The target is a bacterial protein of the DUF3630 family, possibly a single domain of it: MSGLKNILFSDKPGKPLEVDICAVPGWDGFDKLIQFLKNEYSVEIINCIDGPDARRWTLKAEGQEFELRHEDPYGNSLVAPTSASESIVRKIALDLEKRLAHLR

The starting binder is a nanobody (VHH): QVQLQESGGGLVQAGGSLRLSCAASGSFSSFYSMGWYRQAPGKQRELVAAITSGGNTNYANSVKGRFTISRDNAANTVYLQMNSLKPEDTAVYYCNVQPFNFFSDDAEYWGQGTQVTVSS

The predicted pose of the binder on its target:
């Protein structure tokens, strides 16, 4: 029996909303997440920064900018840098939860 | 395997309308994106319209305002309502399903195509 979470929210006062996509942790998983976001949310890619152990891409959907990040050894996360972008990030996170549960 | 069954093609006068349908069966999931492509003789296959599982749509510029894509997730069916048809819309129209899996690469699925002919 597995109790592993697919998605983990870090929603602390005074901090940007961060959503860890625990089920899709790797560098290649980041690429799959970008493909998903482009297909399902028509995200516009505003900026891409890839380093040797980290990725930080700024994306825009539904008029709001947010980030997809990869950081070894922590994995992949969505970040809402402002309160205005929290709703799109939460919407995407809940959608990912449903899809990940379906694929498992 | 996903099986796609297209219907609704045919011959129509310019200015007329047609409605294409594509029903998916087999290992289909309502989370898959669906769409329509077309190919006229001597041309490359081009996207006409696509719709995501969440209902977001994308259209080729040449069909915006005239064509409407929709889906019925309960029936696993995608539709293309084609209004104000022009001779330039004459092509074989193909249904397309794009499965997506975070953990593997999946192949696209294509219908056999249905002919749409718009006479002047």
């Amino acid at each position: 029996m597995s109790g592993l979470k697919n998605i983990l929210f870090s929603d602390k006062p005074g901090k940007p909303l961060e959503v860890d996509i625990c089920a899709v942790p790797g560098w290649d998983g980041f690429d799959k997440l970008i493909q998903f976001l482009k297909n399902e949310y028509s995200v516009e890619i505003i900026n891409c920064i890839d380093g040797p152990d980290a990725r930080r891409w700024t994306l825009k959907a539904e008029g709001q900018e947010f980030e997809l990040r990869h950081e070894d050894p922590y994995g992949n996360s969505l970040v809402a840098p402002t309160s205005a972008s929290e709703s799109i990030v939460r919407k995407i996170a809940l959608d990912l939860e449903k899809r990940l549960a379906h694929l498992r | 395997q996903v099986q796609l069954q297209e219907s609704g093609g045919g011959l129509v006068q310019a200015g007329g309308s047609l409605r294409l349908s594509c029903a998916a069966s087999g290992s289909f999931s309502s989370f898959y994106s669906m769409g329509w492509y077309r190919q006229a003789p001597g041309k490359q296959r081009e996207l006409v319209a696509a719709i995501t599982s969440g209902g977001n749509t994308n259209y080729a510029n040449s069909v915006k305002g005239r064509f409407t894509i929709s889906r019925d997730n309960a029936a696993n069916t995608v539709y293309l309502q084609m209004n104000s048809l022009k001779p330039e819309d004459t092509a074989v129209y193909y249904c397309n399903v794009q499965p997506f899996n975070f953990f593997s690469d999946d192949a696209e699925y294509w219908g056999q195509g249905t002919q749409v002919t718009v006479s002047s």

The site is largely helical. On the target, Val24, Leu33, Phe36, Leu96, Leu100 and Leu103 form a hydrophobic patch bordered by Lys32 and Gln35, while Asn39, Glu40, Ser42, Arg99 and His102 offer polar groups nearby. The nanobody's CDR3 covers the patch, CDR2 meets Glu40, and CDR1 lies against Arg99 and His102. Numbering is sequential along each chain and follows no antibody scheme. All complexes are modelled, and every binding outcome is a prediction drawn from them, not a measurement.

Step 1 makes S29P in CDR1, where Ser29 hydrogen bonds to the target's His102. The modelled interface deteriorates. The variant has no reliable pose, so its contacts are unknown, but proline removes the hydroxyl and restricts the backbone, and either could unsettle the loop.

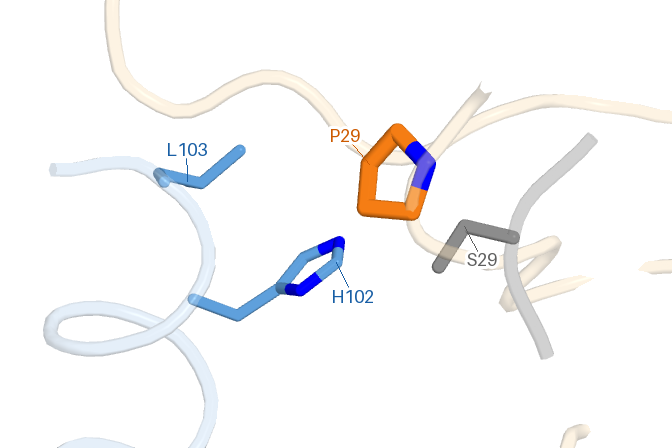
S29P laid onto the earlier pose near target His102 and Leu103, with the old side chain gray, the new one orange and target residues blue. These views use one predicted model apiece and draw its polar contacts as dashes; some don't hold up in repeat predictions, and the text doesn't count them.

Step 2, F100H, replaces a CDR3 ring that rests on the target's Lys32, Gln35 and Phe36. Computed binding goes down sharply, and the model cannot place the binder with confidence. Histidine is smaller and more polar, and probably covers Phe36 and the aliphatic stem of Lys32 less well.

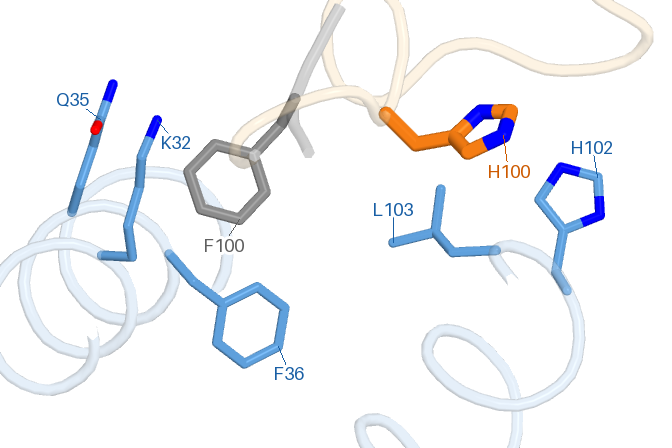
F100H laid onto the earlier pose, with target Lys32, Gln35 and Phe36.

Step 3 combines F31Y and F102L. The binder's Phe31 lies against target Arg99 and His102, with a backbone hydrogen bond to Arg99. Its Phe102 sits at the centre of the patch, touching Val24, Lys32, Leu33, Phe36, Leu96, Leu100 and Leu103. The pair is predicted to diminish binding greatly, and no dependable pose emerges. Leucine may underfill the patch, though the added hydroxyl at position 31 could also contribute.

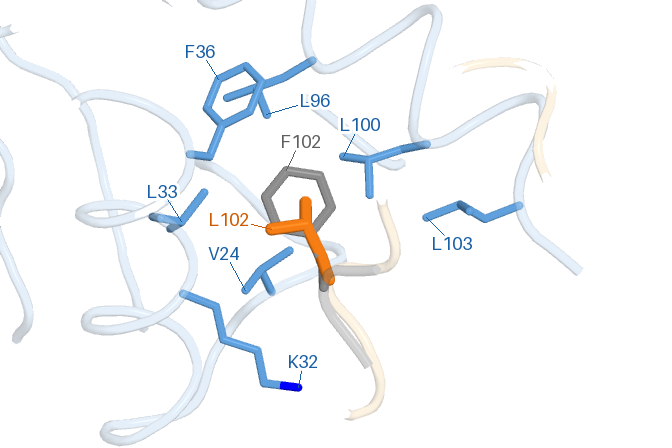
F102L among target Val24, Leu33, Phe36, Leu96 and Leu100.

Step 4 pairs F102L, at that same central position, with S33N in CDR1, where Ser33 only grazes the target's Glu40. By the model, this variant is much less likely to bind, and its placement is uncertain. The edit shared with step 3 casts suspicion on Leu102, although neither step isolates it.

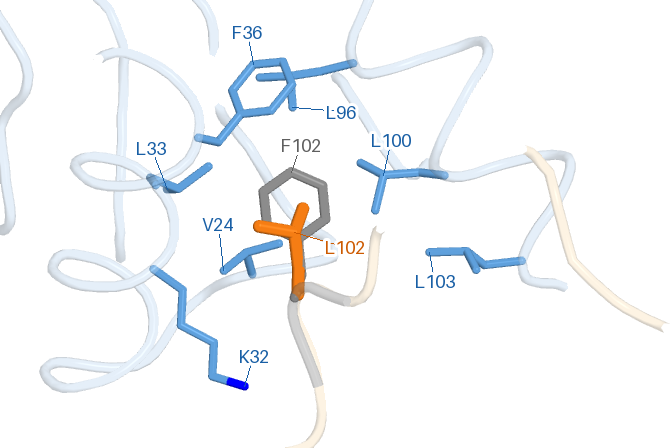
F102L with target Lys32, Phe36, Leu100 and Leu103.

Step 5 makes N101S and F103L in CDR3. The backbone of Asn101 hydrogen bonds to target Lys32, and Phe103 leans on target Leu100 and Leu103. The modelled interface deteriorates severely, leaving no trustworthy pose. Serine could alter the loop's shape and leucine could reduce its hydrophobic cover, but the effects cannot be separated.

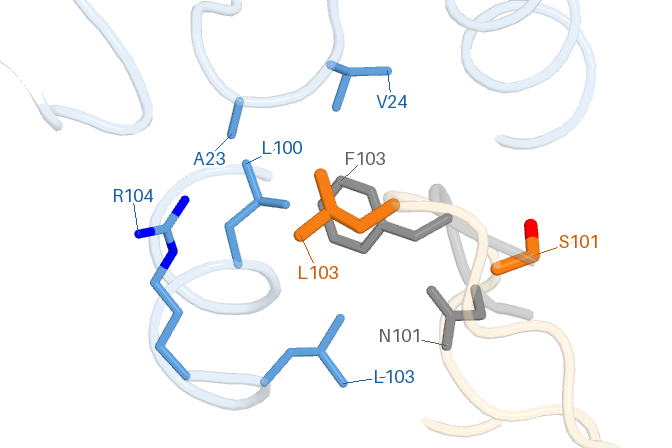
F103L and N101S, with target Ala23, Val24, Leu100 and Leu103.

Step 6, F102Y, adds a hydroxyl to the binder ring in the middle of the hydrophobic patch. Computed binding goes down, and the pose is poorly defined. A hydroxyl at the ring's tip would probably be buried without a hydrogen-bonding partner.

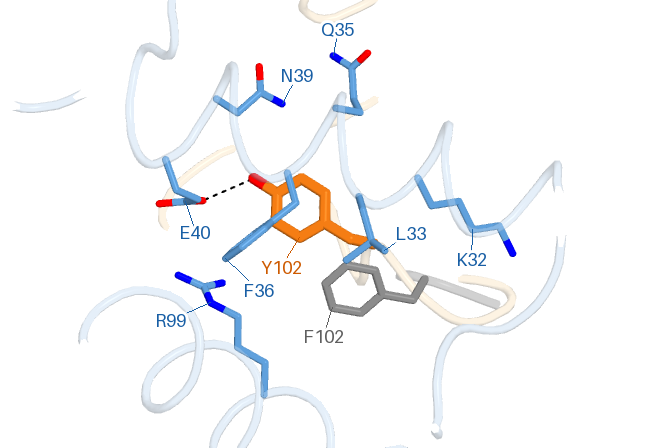
F102Y with target Lys32, Leu33, Phe36 and Arg99.

Step 7 makes T52S in CDR2, where Thr52 packs against the target's Glu40. The modelled interface improves markedly, and this variant becomes the current lead. Ser52 touches Asn39 and Glu40 and hydrogen bonds to Glu40. The binder's Asn56 trades its bond to the Glu40 backbone for bonds to the Asn39 backbone and Ser42, and now packs against Glu40. Removing the methyl group probably lets the loop settle with its polar groups better aligned.

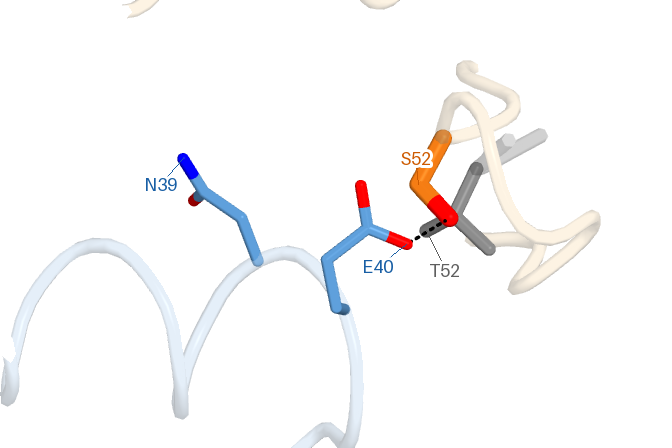
T52S beside target Asn39 and Glu40.

Step 8 combines F31L with the reversion S52T. In the current lead, Phe31 rests on target Arg99 and His102, and Ser52 contacts Asn39 and bonds to Glu40. Computed binding drops steeply. The pose shifts: Leu31 has no persistent contact, and Thr52 only brushes Asn39. The binder's Ser53 loses its bond to Arg99 and its backbone bond to Glu40, while Ser29 moves from target His102 to Leu103. The restored methyl group may be disrupting CDR2, consistent with step 7.

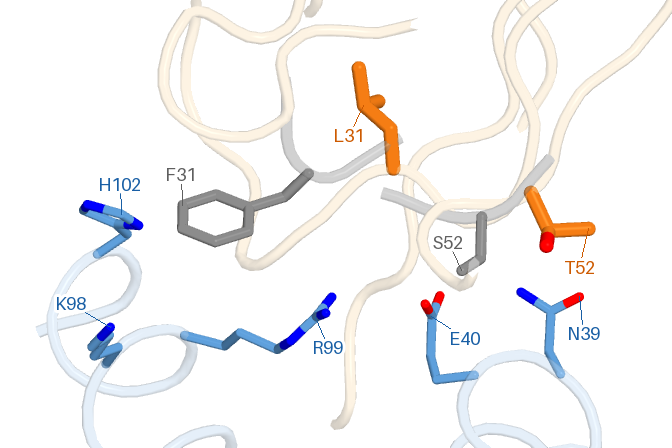
F31L and S52T, with target Asn39, Glu40, Arg99 and His102.

Step 9 makes F31L alone, replacing the ring against target Arg99 and His102. Computed binding is essentially unchanged, and the current lead stays. Leu31 keeps contact with Arg99 but not His102, and the binder's Ser29 bond to His102 and Phe103 contact with Val24 also disappear. These contacts seem dispensable, which points to S52T, alone or in combination, as the cause of the drop in step 8.

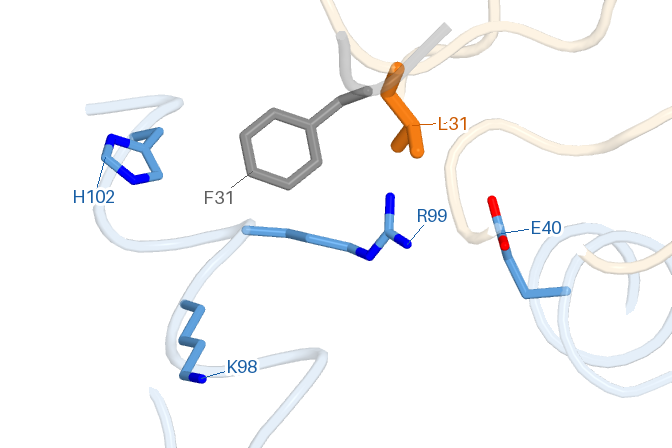
F31L near target Glu40, Lys98, Arg99 and His102.

Step 10, F103D, changes a CDR3 ring that in the current lead touches the target's Val24. The edit is predicted to diminish binding. Asp103 finds no lasting partner. A carboxylate is probably ill suited to the rim of a hydrophobic patch, where it covers little and is costly to shield from water.

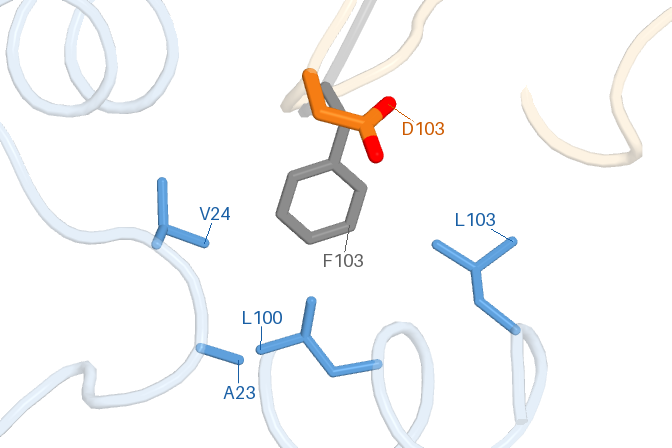
F103D with target Ala23, Val24, Leu100 and Leu103.

Step 11 applies F31E and F102I to the binder rings that contact, respectively, target Arg99 and His102 and the centre of the patch. The model finds this variant far less likely to bind and gives it no convincing pose. Glutamate could in principle pair with Arg99, but nothing shows that it does. Isoleucine, like leucine, may be too small for the patch, though it is not tested alone.

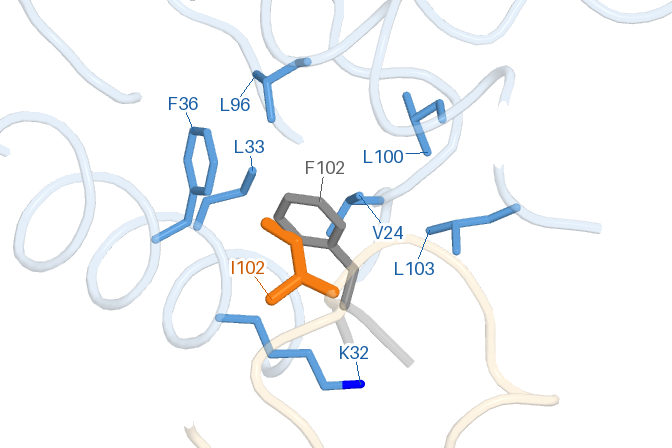
F102I among target Val24, Leu33, Phe36, Leu96 and Leu100.

Step 12 makes S52Y and S53K in CDR2. Ser52 touches target Asn39 and bonds to Glu40, and Ser53 bonds to both Glu40 and Arg99. Computed binding goes down a long way, with the binder's position unresolved. Tyrosine probably crowds a place where even threonine seems too large, and lysine would bring positive charge close to Arg99. Either could be responsible.

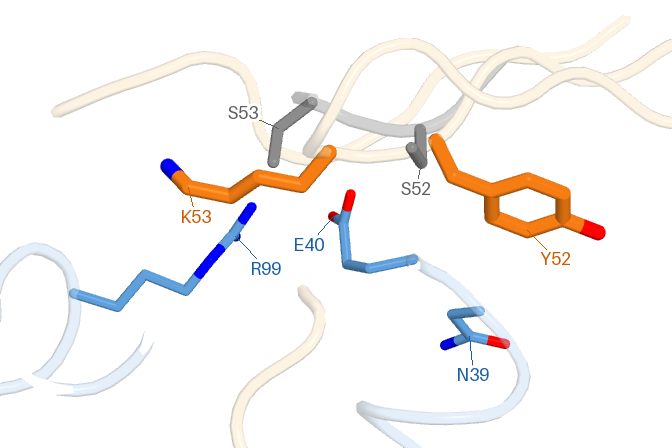
S52Y and S53K laid onto the earlier pose, with target Asn39, Glu40 and Arg99.

Step 13, F102M, again changes the binder residue that spans the patch from target Lys32 to Leu103. The modelled interface deteriorates substantially. Met102 retains Val24, Leu33, Phe36 and Leu96 but no longer reaches Lys32, Leu100 or Leu103. The binder's Asn101 loses its backbone bond to Lys32, and Phe103 moves from target Val24 to Leu103. This single edit suggests that hydrophobicity is not enough, and that the patch needs the breadth and rigidity of a ring.

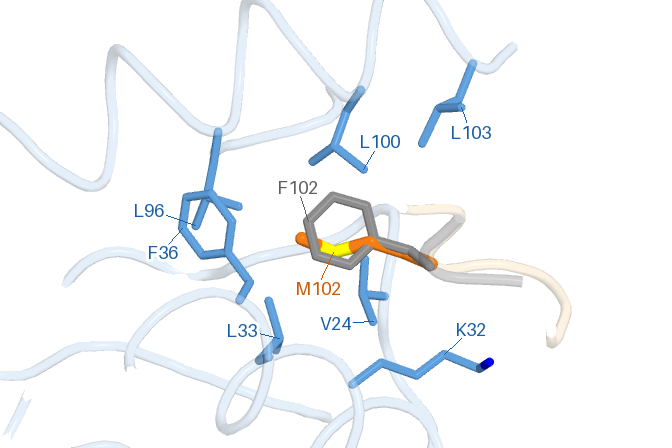
F102M with target Val24, Lys32, Leu33, Phe36, Leu96, Leu100 and Leu103.

Step 14 combines G54I in CDR2 with S104N in CDR3. Both original residues hydrogen bond through their backbones, Gly54 to target Glu40 and Ser104 to target Lys32. The variant is less likely to bind, by the model. Both bonds survive, and Ile54 adds packing on Glu40 and Tyr41. However, the binder's Asn56 returns from the Asn39 backbone to that of Glu40, and Asn101 releases Lys32. The added bulk may displace CDR2, but neither edit can be singled out.

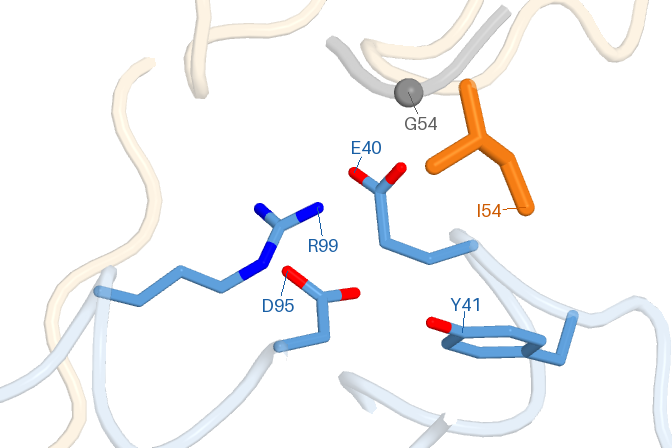
G54I near target Glu40, Tyr41, Asp95 and Arg99.

Step 15 makes S30G and F102W. Ser30, in CDR1, has no regular contact with the target, whereas Phe102 occupies the centre of the patch. The pair is predicted to boost binding and is carried forward with T52S as the current lead. Gly30 likewise stays clear of the target. Trp102 keeps the contacts of Phe102 apart from target Leu103. The binder's Phe31 gains Phe36, both it and Ser29 leave His102, and Phe103 leaves Val24. The broader indole plausibly fills the patch better, although glycine may also help by relaxing CDR1.

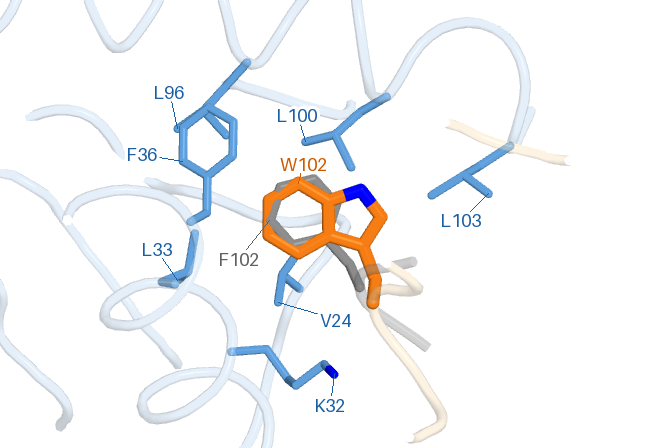
F102W among target Val24, Lys32, Leu33, Phe36, Leu96 and Leu100.

Step 16, G54N, adds a side chain to the CDR2 residue whose backbone bonds to target Glu40. Computed binding goes down. Asn54 keeps that bond, packs against Glu40 and adds hydrogen bonds to Glu40, Asp95 and Arg99, while the binder's Ser52 loses its packing on Glu40. These contacts do not explain the decline. The turn may simply favor glycine's backbone freedom, which would also fit step 14.

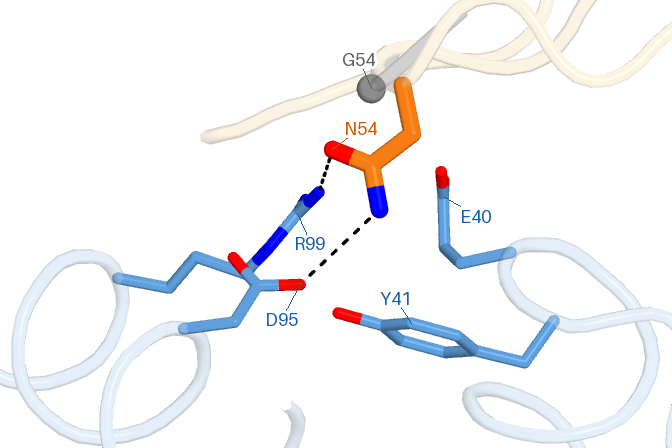
G54N near target Glu40, Asp95 and Arg99.

Step 17 makes Y32N in CDR1, where Tyr32 has no sustained contact with the target. The edit is predicted to diminish binding considerably. Asn32 touches target Gln35 and hydrogen bonds to Asn39, but the binder's Phe31 loses Phe36 and Arg99, and Ser52 loses its bond to Glu40. Tyr32 probably supports the loops from within the nanobody, holding other residues in position.

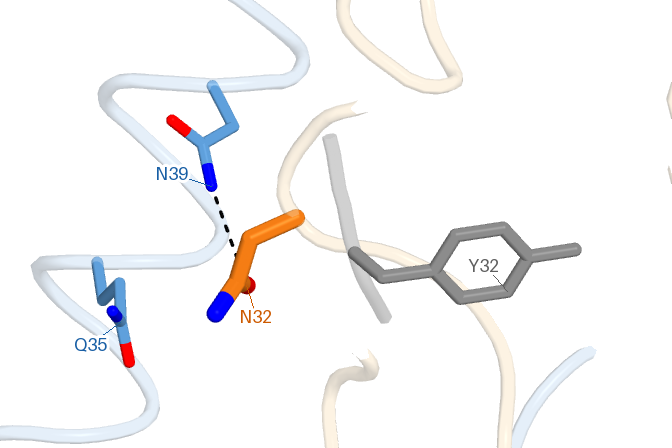
Y32N with target Gln35 and Asn39, the old binder laid onto the new pose.

The best design overall is that of step 15, carrying S30G, T52S and F102W: QVQLQESGGGLVQAGGSLRLSCAASGSFSGFYSMGWYRQAPGKQRELVAAISSGGNTNYANSVKGRFTISRDNAANTVYLQMNSLKPEDTAVYYCNVQPFNWFSDDAEYWGQGTQVTVSS

By the model it is far more likely to bind than the starting nanobody, although confidence in its interface is moderate.

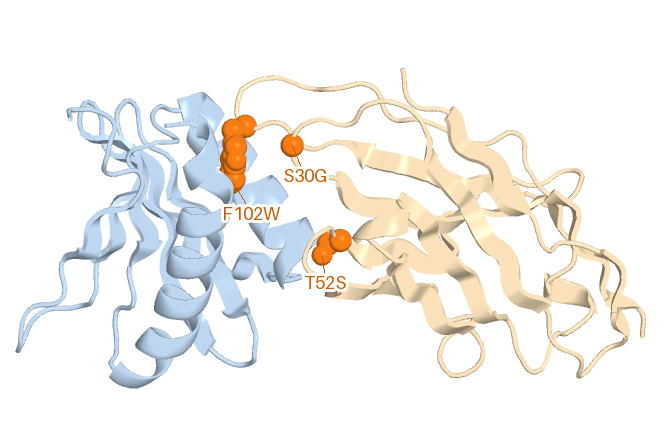
The final complex, with the target pale blue, the binder pale orange and side chains that differ from the start as orange spheres.

For this target, the predictions favor a broad aromatic side chain at binder position 102, set into the patch around target Leu33, Phe36 and Leu96. Tryptophan, tested only with Gly30, fares best, followed by phenylalanine. Methionine and tyrosine are disfavored, as is every variant with leucine or isoleucine there. Phenylalanines at binder positions 100 and 103 flank this anchor, and polar replacements are best avoided. The target's Lys32 is held by the backbones of binder Asn101 and Ser104 and by a salt bridge with Asp105.

Around the target's Glu40, the predictions favor a compact CDR2, with serines at 52 and 53, glycine at 54, and Asn56 reaching target Asn39 and Ser42. Larger side chains at 52 to 54 fare poorly, even when they add contacts. In CDR1, position 31 accepts phenylalanine or leucine against target Arg99, and contact with target His102 appears optional. Proline at 29 is disfavored, and Tyr32 is worth keeping even though it makes no steady contact with the target.